Tuning a minibinder against a Rhodobacterales Hint domain protein

The target was a Hedgehog/Intein (Hint) domain-containing protein from Rhodobacterales, and the sequence used may represent just one domain. Its site combined a largely hydrophobic helical patch, which also carried basic residues, with loops presenting acidic, aliphatic and aromatic side chains.

Target sequence: MTIHAKVTAANSTAGLDHGLAIGTPVLSSEGMMPVEYLHPGDRIITRQGARKLIAIELTVVQNARVVRIAHGVLGKDRPAEDMIVTPDQPILIRDWRAKAMTGAEVALIAAAYLVDGEYIRAEVVPELRLYSLRFEEDVVIYAGDLELFCTTAPVAA

Starting binder, 92 residues: SKFLKLAKQVLKTMKQILKSKTMQEVIKYGEDLAKEGKIKEVFIFIRFMYKLIGNKLAEAAEEGLEFASPENIKLFKKLEKLYNQVIVAYHQ

Predicted starting complex, target first:
Amino acid sequence: MTIHAKVTAANSTAGLDHGLAIGTPVLSSEGMMPVEYLHPGDRIITRQGARKLIAIELTVVQNARVVRIAHGVLGKDRPAEDMIVTPDQPILIRDWRAKAMTGAEVALIAAAYLVDGEYIRAEVVPELRLYSLRFEEDVVIYAGDLELFCTTAPVAA
Amino acid sequence: SKFLKLAKQVLKTMKQILKSKTMQEVIKYGEDLAKEGKIKEVFIFIRFMYKLIGNKLAEAAEEGLEFASPENIKLFKKLEKLYNQVIVAYHQ
Repeated sequence: MTIHAKVTAANSTAGLDHGLAIGTPVLSSEGMMPVEYLHPGDRIITRQGARKLIAIELTVVQNARVVRIAHGVLGKDRPAEDMIVTPDQPILIRDWRAKAMTGAEVALIAAAYLVDGEYIRAEVVPELRLYSLRFEEDVVIYAGDLELFCTTAPVAA
Repeated sequence: SKFLKLAKQVLKTMKQILKSKTMQEVIKYGEDLAKEGKIKEVFIFIRFMYKLIGNKLAEAAEEGLEFASPENIKLFKKLEKLYNQVIVAYHQ
């Protein structure tokens, strides 16, 4: 059984909380791979160990709202290069921000709440190619040297 | 530098507002950055914490919580003045 990437056009105002922008490097068992090169069955390195990618879906969003995260703003080489994420993307935060916002040493914080207007900025881009990764369980993957939360496969409609 | 002097005043005022042990530890990290002369990192820290304090104060005022005391409101007004000076100094 082969699960193919599905191309879906989406409303420009929608935030997609599970999608990675085209070109985002993802840590797999084969090394860092741009997200668009991943296929179902690939082993992705997660905080819970290697996990099999069940499905990958492409959504193209016009006039997309994004958060741009400057190189190194979340820690040394975190991210290793400037990176675009969706505003709803939960990021595992291990620095002073986690304690400041939640009191905990580590917290999942949506990118929108990290916006500072200078080095983490809300932007609108003309077109965003967004790759949604699905696994059998919720995982935290390594993308652009950030720890990004990926939720379980969606319930079939 | 002018930025670092203002940043230290901002951090001191933040310590007067955020008195919990957890928040004191967070602000100490910001103070250490200032001592090390890490201007960009201090600026990032101050912008984030200023927004956080402002949001907490607004929420507390709406809910009638102790954090929105007359003392903390006065301190926040002082913080705002210093913060605006820090913003200007950073971009010079």

All structures and binding effects described here were computationally predicted, and none was measured at the bench.

In the starting model, binder helix 2 lay against target W96, K99 and A100. Helix 3 covered the same helical patch and reached the loops around target V73 and V115 to Y119, while helix 4 hydrogen-bonded to target E118 and Y119. Each mutant was built on the current lead, initially the starting binder, and compared with it.

Y90F left predicted binding about the same. Binder Y90, in helix 4, had hydrogen-bonded to target Y119, whereas phenylalanine, lacking the hydroxyl, only grazed E118 and Y119. The hydrogen bonds from binder K51 to the target V115 backbone and from binder H91 to target E118 also disappeared, suggesting that none of these was essential. The substitution was not kept.

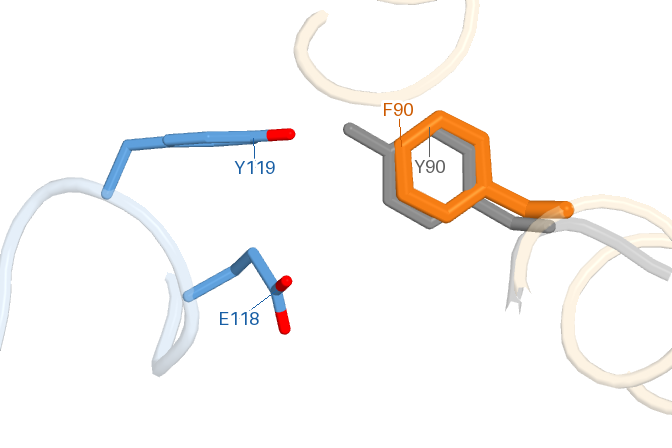
Y90F beside target E118 and Y119, with the old side chain in gray, the new one in orange and target residues in blue. Throughout, dashed lines are the polar contacts of just the one model drawn; the text counts only contacts that most of the models share.

E25R was predicted to weaken binding sharply. Binder E25, in helix 2, had formed a salt bridge with target K99, and the mutant could not be placed reliably on the target. Arginine would put one positive charge beside another, making repulsion a likely cause.

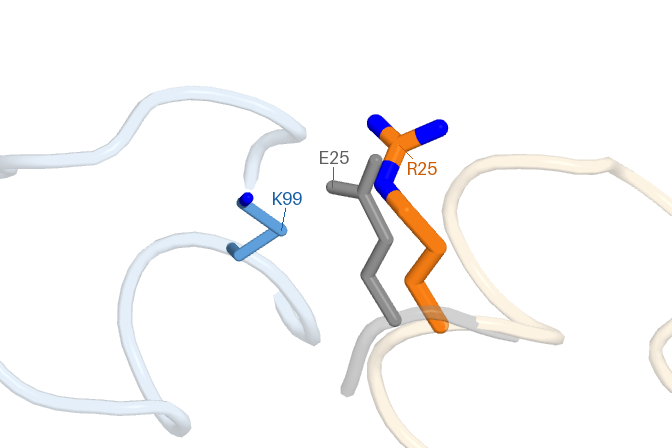
E25R shown with target K99.

With K40L+L52I, the modelled interaction got weaker. In helix 3, binder K40 had rested against target Y119, and L52 against target A100 and M101. No dependable binding mode emerged. Isoleucine branches closer to the backbone than leucine and may have fitted less well, but either substitution could have been responsible.

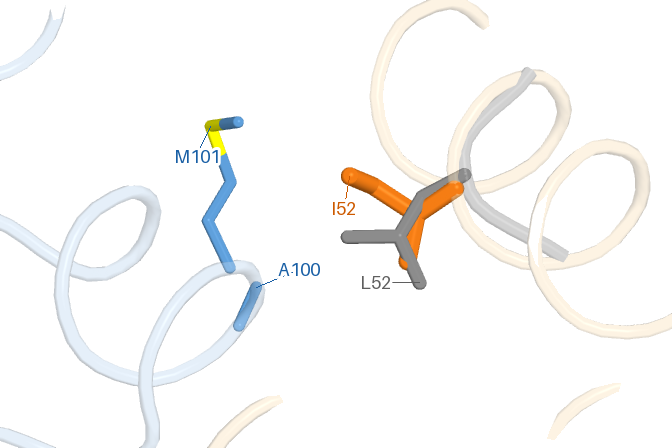
L52I laid onto the earlier design's pose, with target A100 and M101.

M23P+R47Y was predicted to destabilize the complex severely. Binder M23 had contacted target A100, and binder R47, in helix 3, had hydrogen-bonded to the target D116 backbone. The mutant's placement was uncertain. Proline could have distorted helix 2 where it met the target, although its effect could not be separated from the tyrosine's.

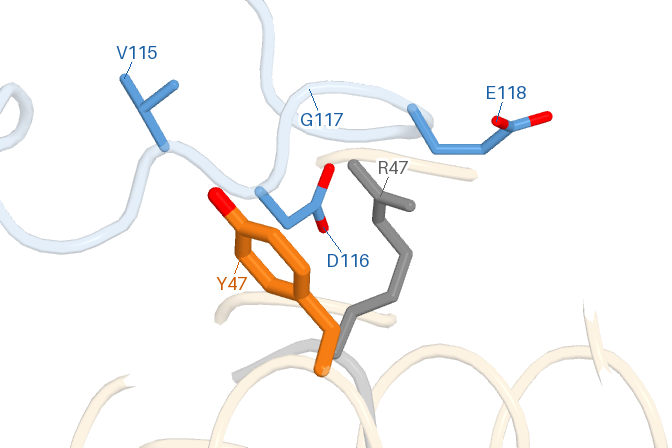
R47Y laid onto the earlier design's pose, with target V115, D116, G117 and E118.

The modelled interface deteriorated badly with E25N+V26A. Binder E25 had paired with target K99, while neighboring V26 sat against K99 and A100. Asparagine removed the charge and alanine shrank the hydrophobic surface, so either or both may have loosened helix 2. There was no trustworthy pose to check this against.

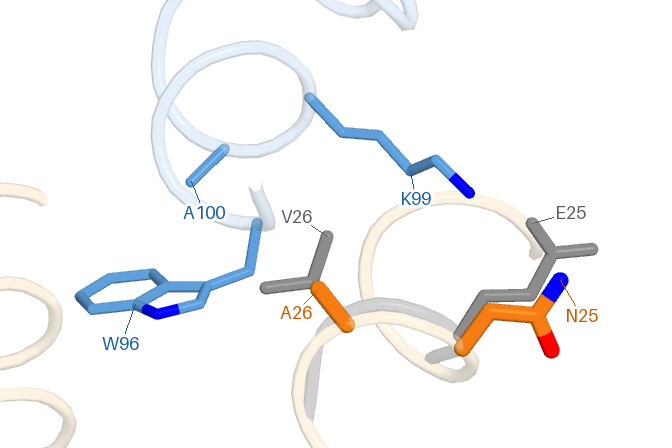
E25N and V26A superimposed on the earlier design's pose, with target W96, K99 and A100.

M23A+F45Y was predicted to diminish binding greatly. Binder M23 had covered target A100, and F45, in helix 3, had leaned on target W96. Trimming the methionine and adding a hydroxyl to the ring could each have spoiled a nonpolar contact, but the new contacts could not be assigned with confidence.

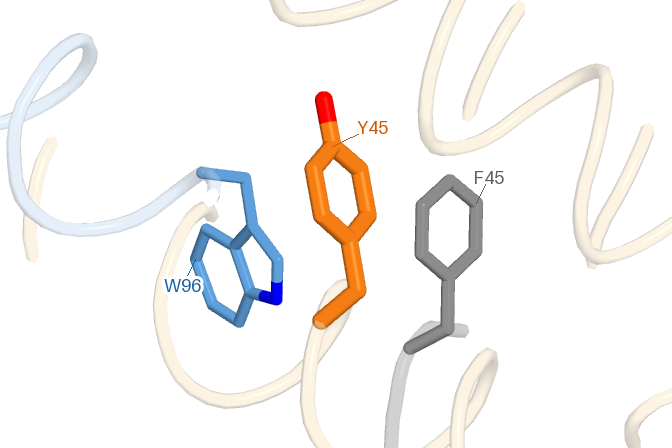
F45Y next to target W96.

K40Q+F45V was predicted to weaken binding. These helix 3 positions had touched target Y119 and W96, respectively, and the mutant had no well-defined docking position. Valine probably covered the tryptophan less well than phenylalanine, though the glutamine may also have contributed.

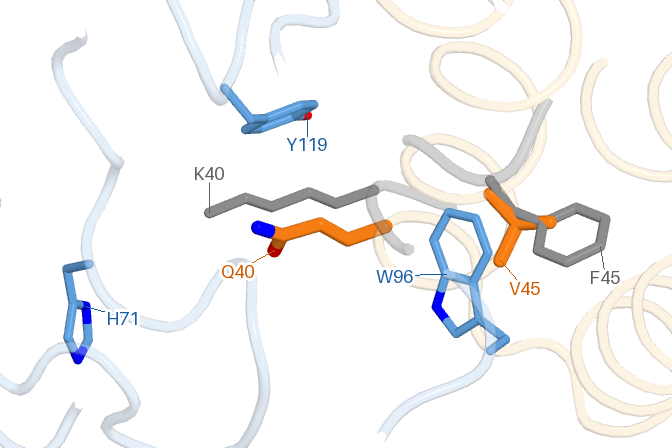
K40Q and F45V with target H71, W96 and Y119.

With E25D, the modelled interaction was essentially unchanged, and the starting binder remained the current lead. The shorter aspartate hardly reached target K99, yet losing the salt bridge had no clear cost. Taken with the arginine and asparagine mutants, this suggested that a negative charge near K99 mattered more than exact pairing geometry.

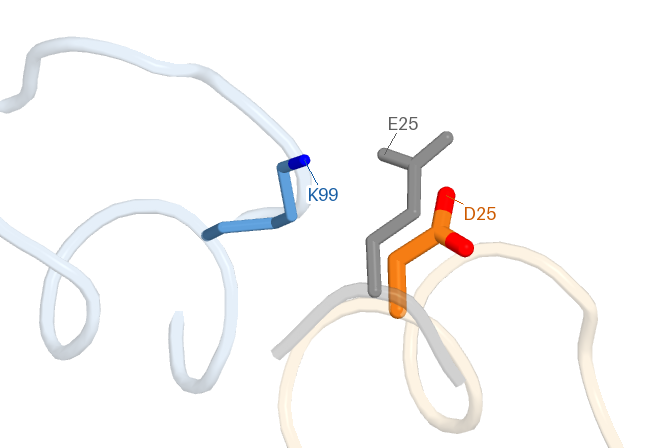
E25D shown with target K99.

F48Y made the modelled interaction much weaker. Binder F48, in helix 3, had nestled among target W96, R97, M101 and L114, and adding a single hydroxyl left no reliable pose. Burying a polar group costs its interactions with water, and this pocket may have offered neither room nor a suitable hydrogen-bond partner.

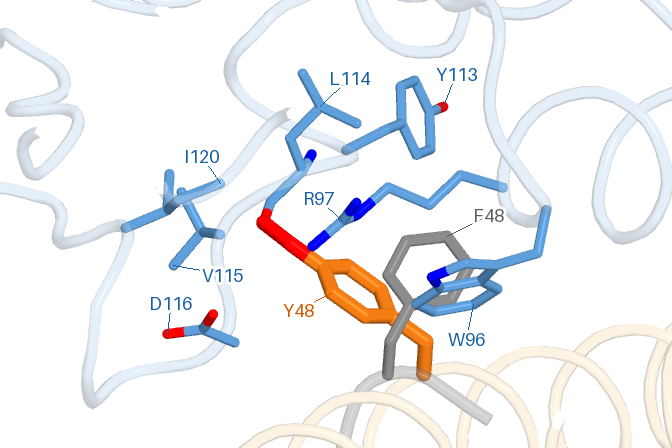
F48Y among target residues including W96, R97, Y113 and L114.

F45D was predicted to destabilize the complex substantially. The binder lost the ring that had lain against target W96, and its position became uncertain. A small, charged aspartate is a poor partner for a tryptophan's broad face. A need for a large nonpolar side chain here would also fit the earlier tyrosine and valine mutants.

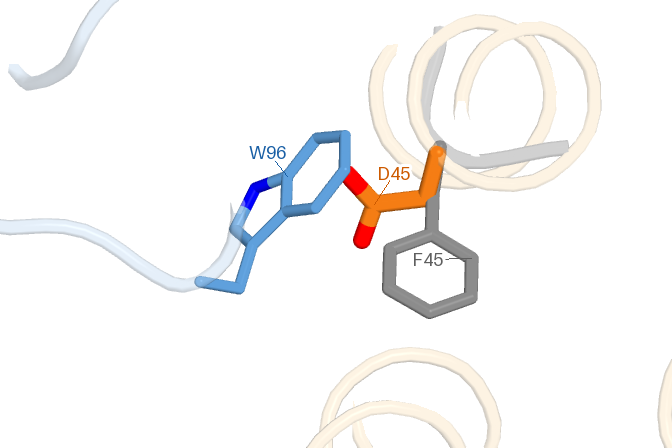
F45D laid onto the earlier design's pose, with target W96.

With V26K, the modelled interface deteriorated sharply. Binder V26 had fitted against target K99 and A100, whereas the mutant gave no convincing arrangement. Lysine was probably too long and polar for that spot, and it would have brought another positive charge close to K99.

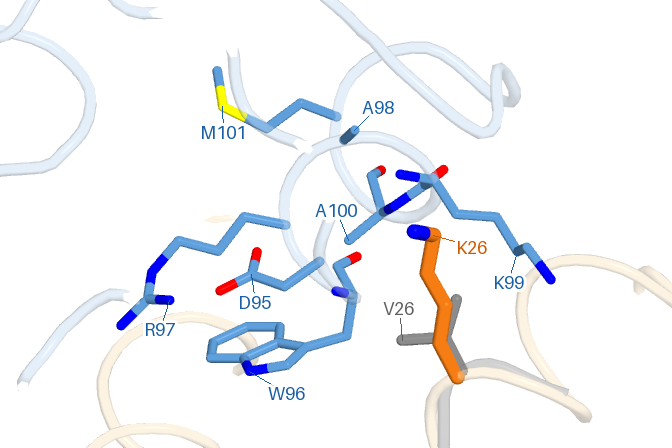
V26K superimposed on the earlier design's pose, with target residues D95 through M101.

E80K was predicted to strengthen binding, and this mutant became the current lead. Binder position 80, in helix 4, made no persistent contact with the target as either residue, so contacts did not explain the gain. The charge reversal may have acted through the binder's own fold or through longer-range electrostatics.

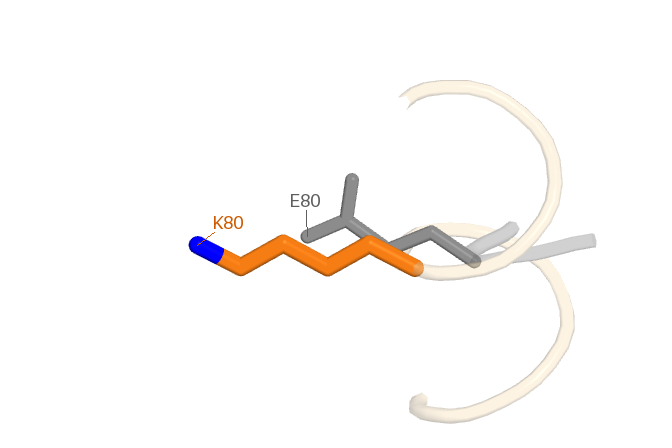
E80K, with no target residue close enough to be drawn.

F43P improved the modelled interface and joined E80K in the current lead. Binder F43, early in helix 3, had lain against target E118, while proline only brushed Y119. Binder R47 gained contact with target Y119, and binder K51 with target D116. Meanwhile, binder K40, M49 and L52 lost their contacts with target Y119, A100 and M101, respectively. Proline is more easily accommodated near the start of a helix, and here it may have shifted helix 3 toward the target's acidic loop.

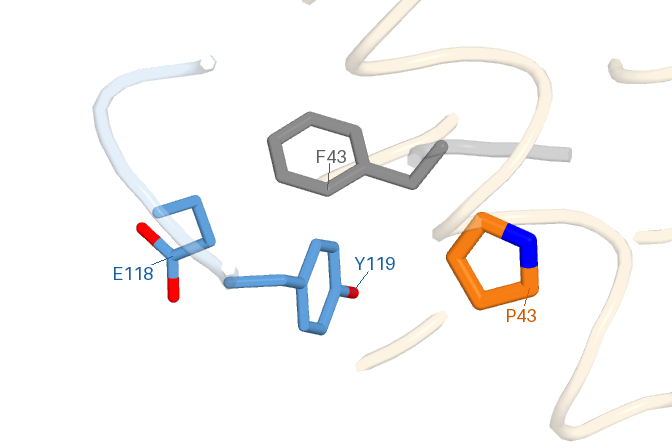
F43P beside target E118 and Y119.

F48E was predicted to diminish binding drastically. The binder's ring had filled the space between target W96, R97, M101 and L114, and the glutamate mutant could not be positioned with any certainty. Even with R97 nearby, a carboxylate apparently could not replace hydrophobic packing, in line with the tyrosine result.

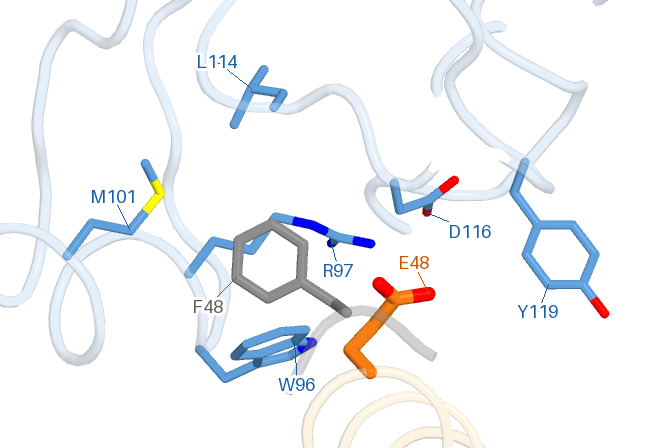
F48E among target residues including W96, R97, M101 and L114.

With K38R+R47A, the modelled interaction got stronger, and both substitutions entered the current lead. Binder position 38, in a loop, had no lasting target contact before or after. Binder A47 gave up arginine's hydrogen bond to the target D116 backbone but stayed against D116, E118 and Y119. A small, helix-friendly residue may have let that loop sit more comfortably, although neither substitution was tested alone.

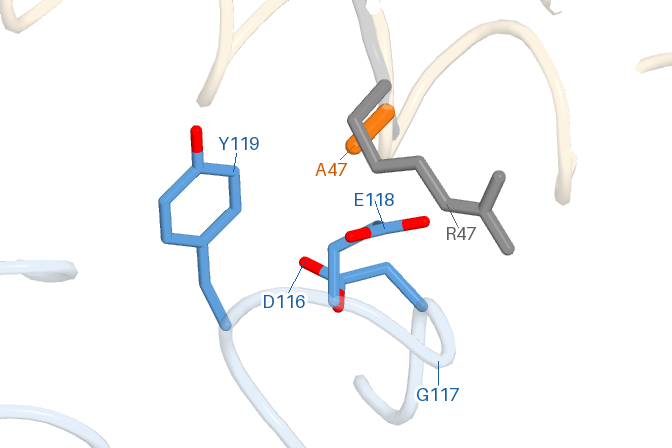
R47A with target D116, G117, E118 and Y119.

M23I+I44W was predicted to weaken binding greatly and was not kept. Binder I23 still touched target A100. In helix 3, binder W44 retained isoleucine's contacts with target V73 and Y119 and added G72, so the contacts alone did not explain the loss. Crowding by the tryptophan or a poorer fit of the branched isoleucine were both possible.

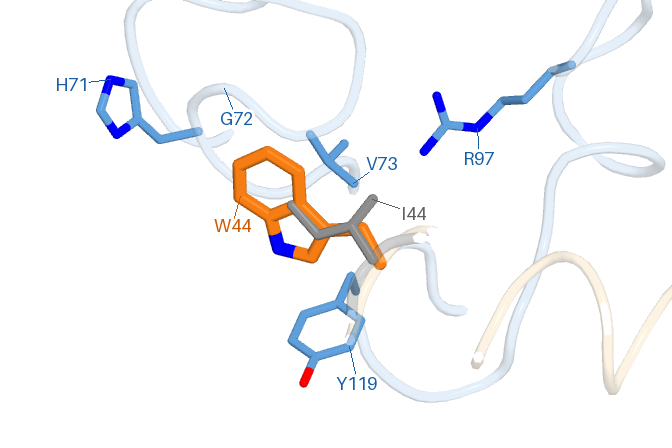
I44W with target H71, G72, V73, R97 and Y119.

The best design overall was K38R+F43P+R47A+E80K. It was predicted to bind far more strongly than the starting binder, and its interface was modelled with confidence.

Final sequence: SKFLKLAKQVLKTMKQILKSKTMQEVIKYGEDLAKEGRIKEVPIFIAFMYKLIGNKLAEAAEEGLEFASPENIKLFKKLKKLYNQVIVAYHQ

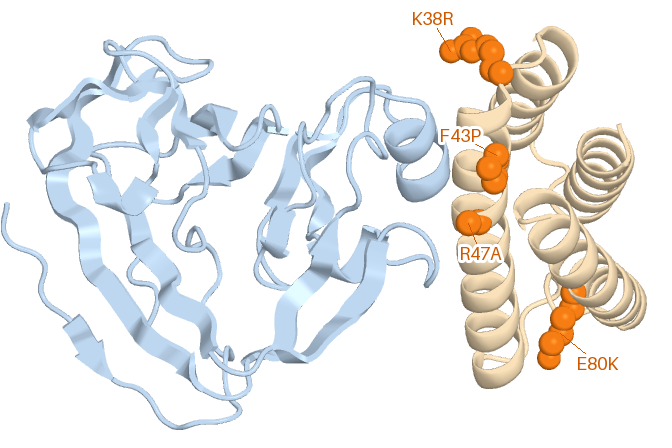
The whole final complex, with the target in pale blue, the binder in pale orange and side chains that differ from the start as orange spheres.

Against this target, the predictions favored a hydrophobic core with binder F48 in the pocket formed by target W96, R97, M101 and L114, binder F45 against W96, and a compact nonpolar V26 against target K99 and A100. Binder T22, M23, Y29, M49 and L52 surrounded that core, and I44 covered target V73 and Y119, though none of these was tested individually. Binder position 25 did best with an acidic side chain facing target K99.

Toward the target's acidic loop, the predictions favored proline at binder position 43 and, together with R38, alanine at 47. Lysine at 80 helped from outside the interface, while the helix 4 hydrogen bonds appeared dispensable. The clearest things to avoid were positive charge at binder positions 25 or 26, an acid at 45 or 48, and even an added hydroxyl at 48. Paired substitutions also argued, less directly, against replacing M23 or placing a bulky ring at 44.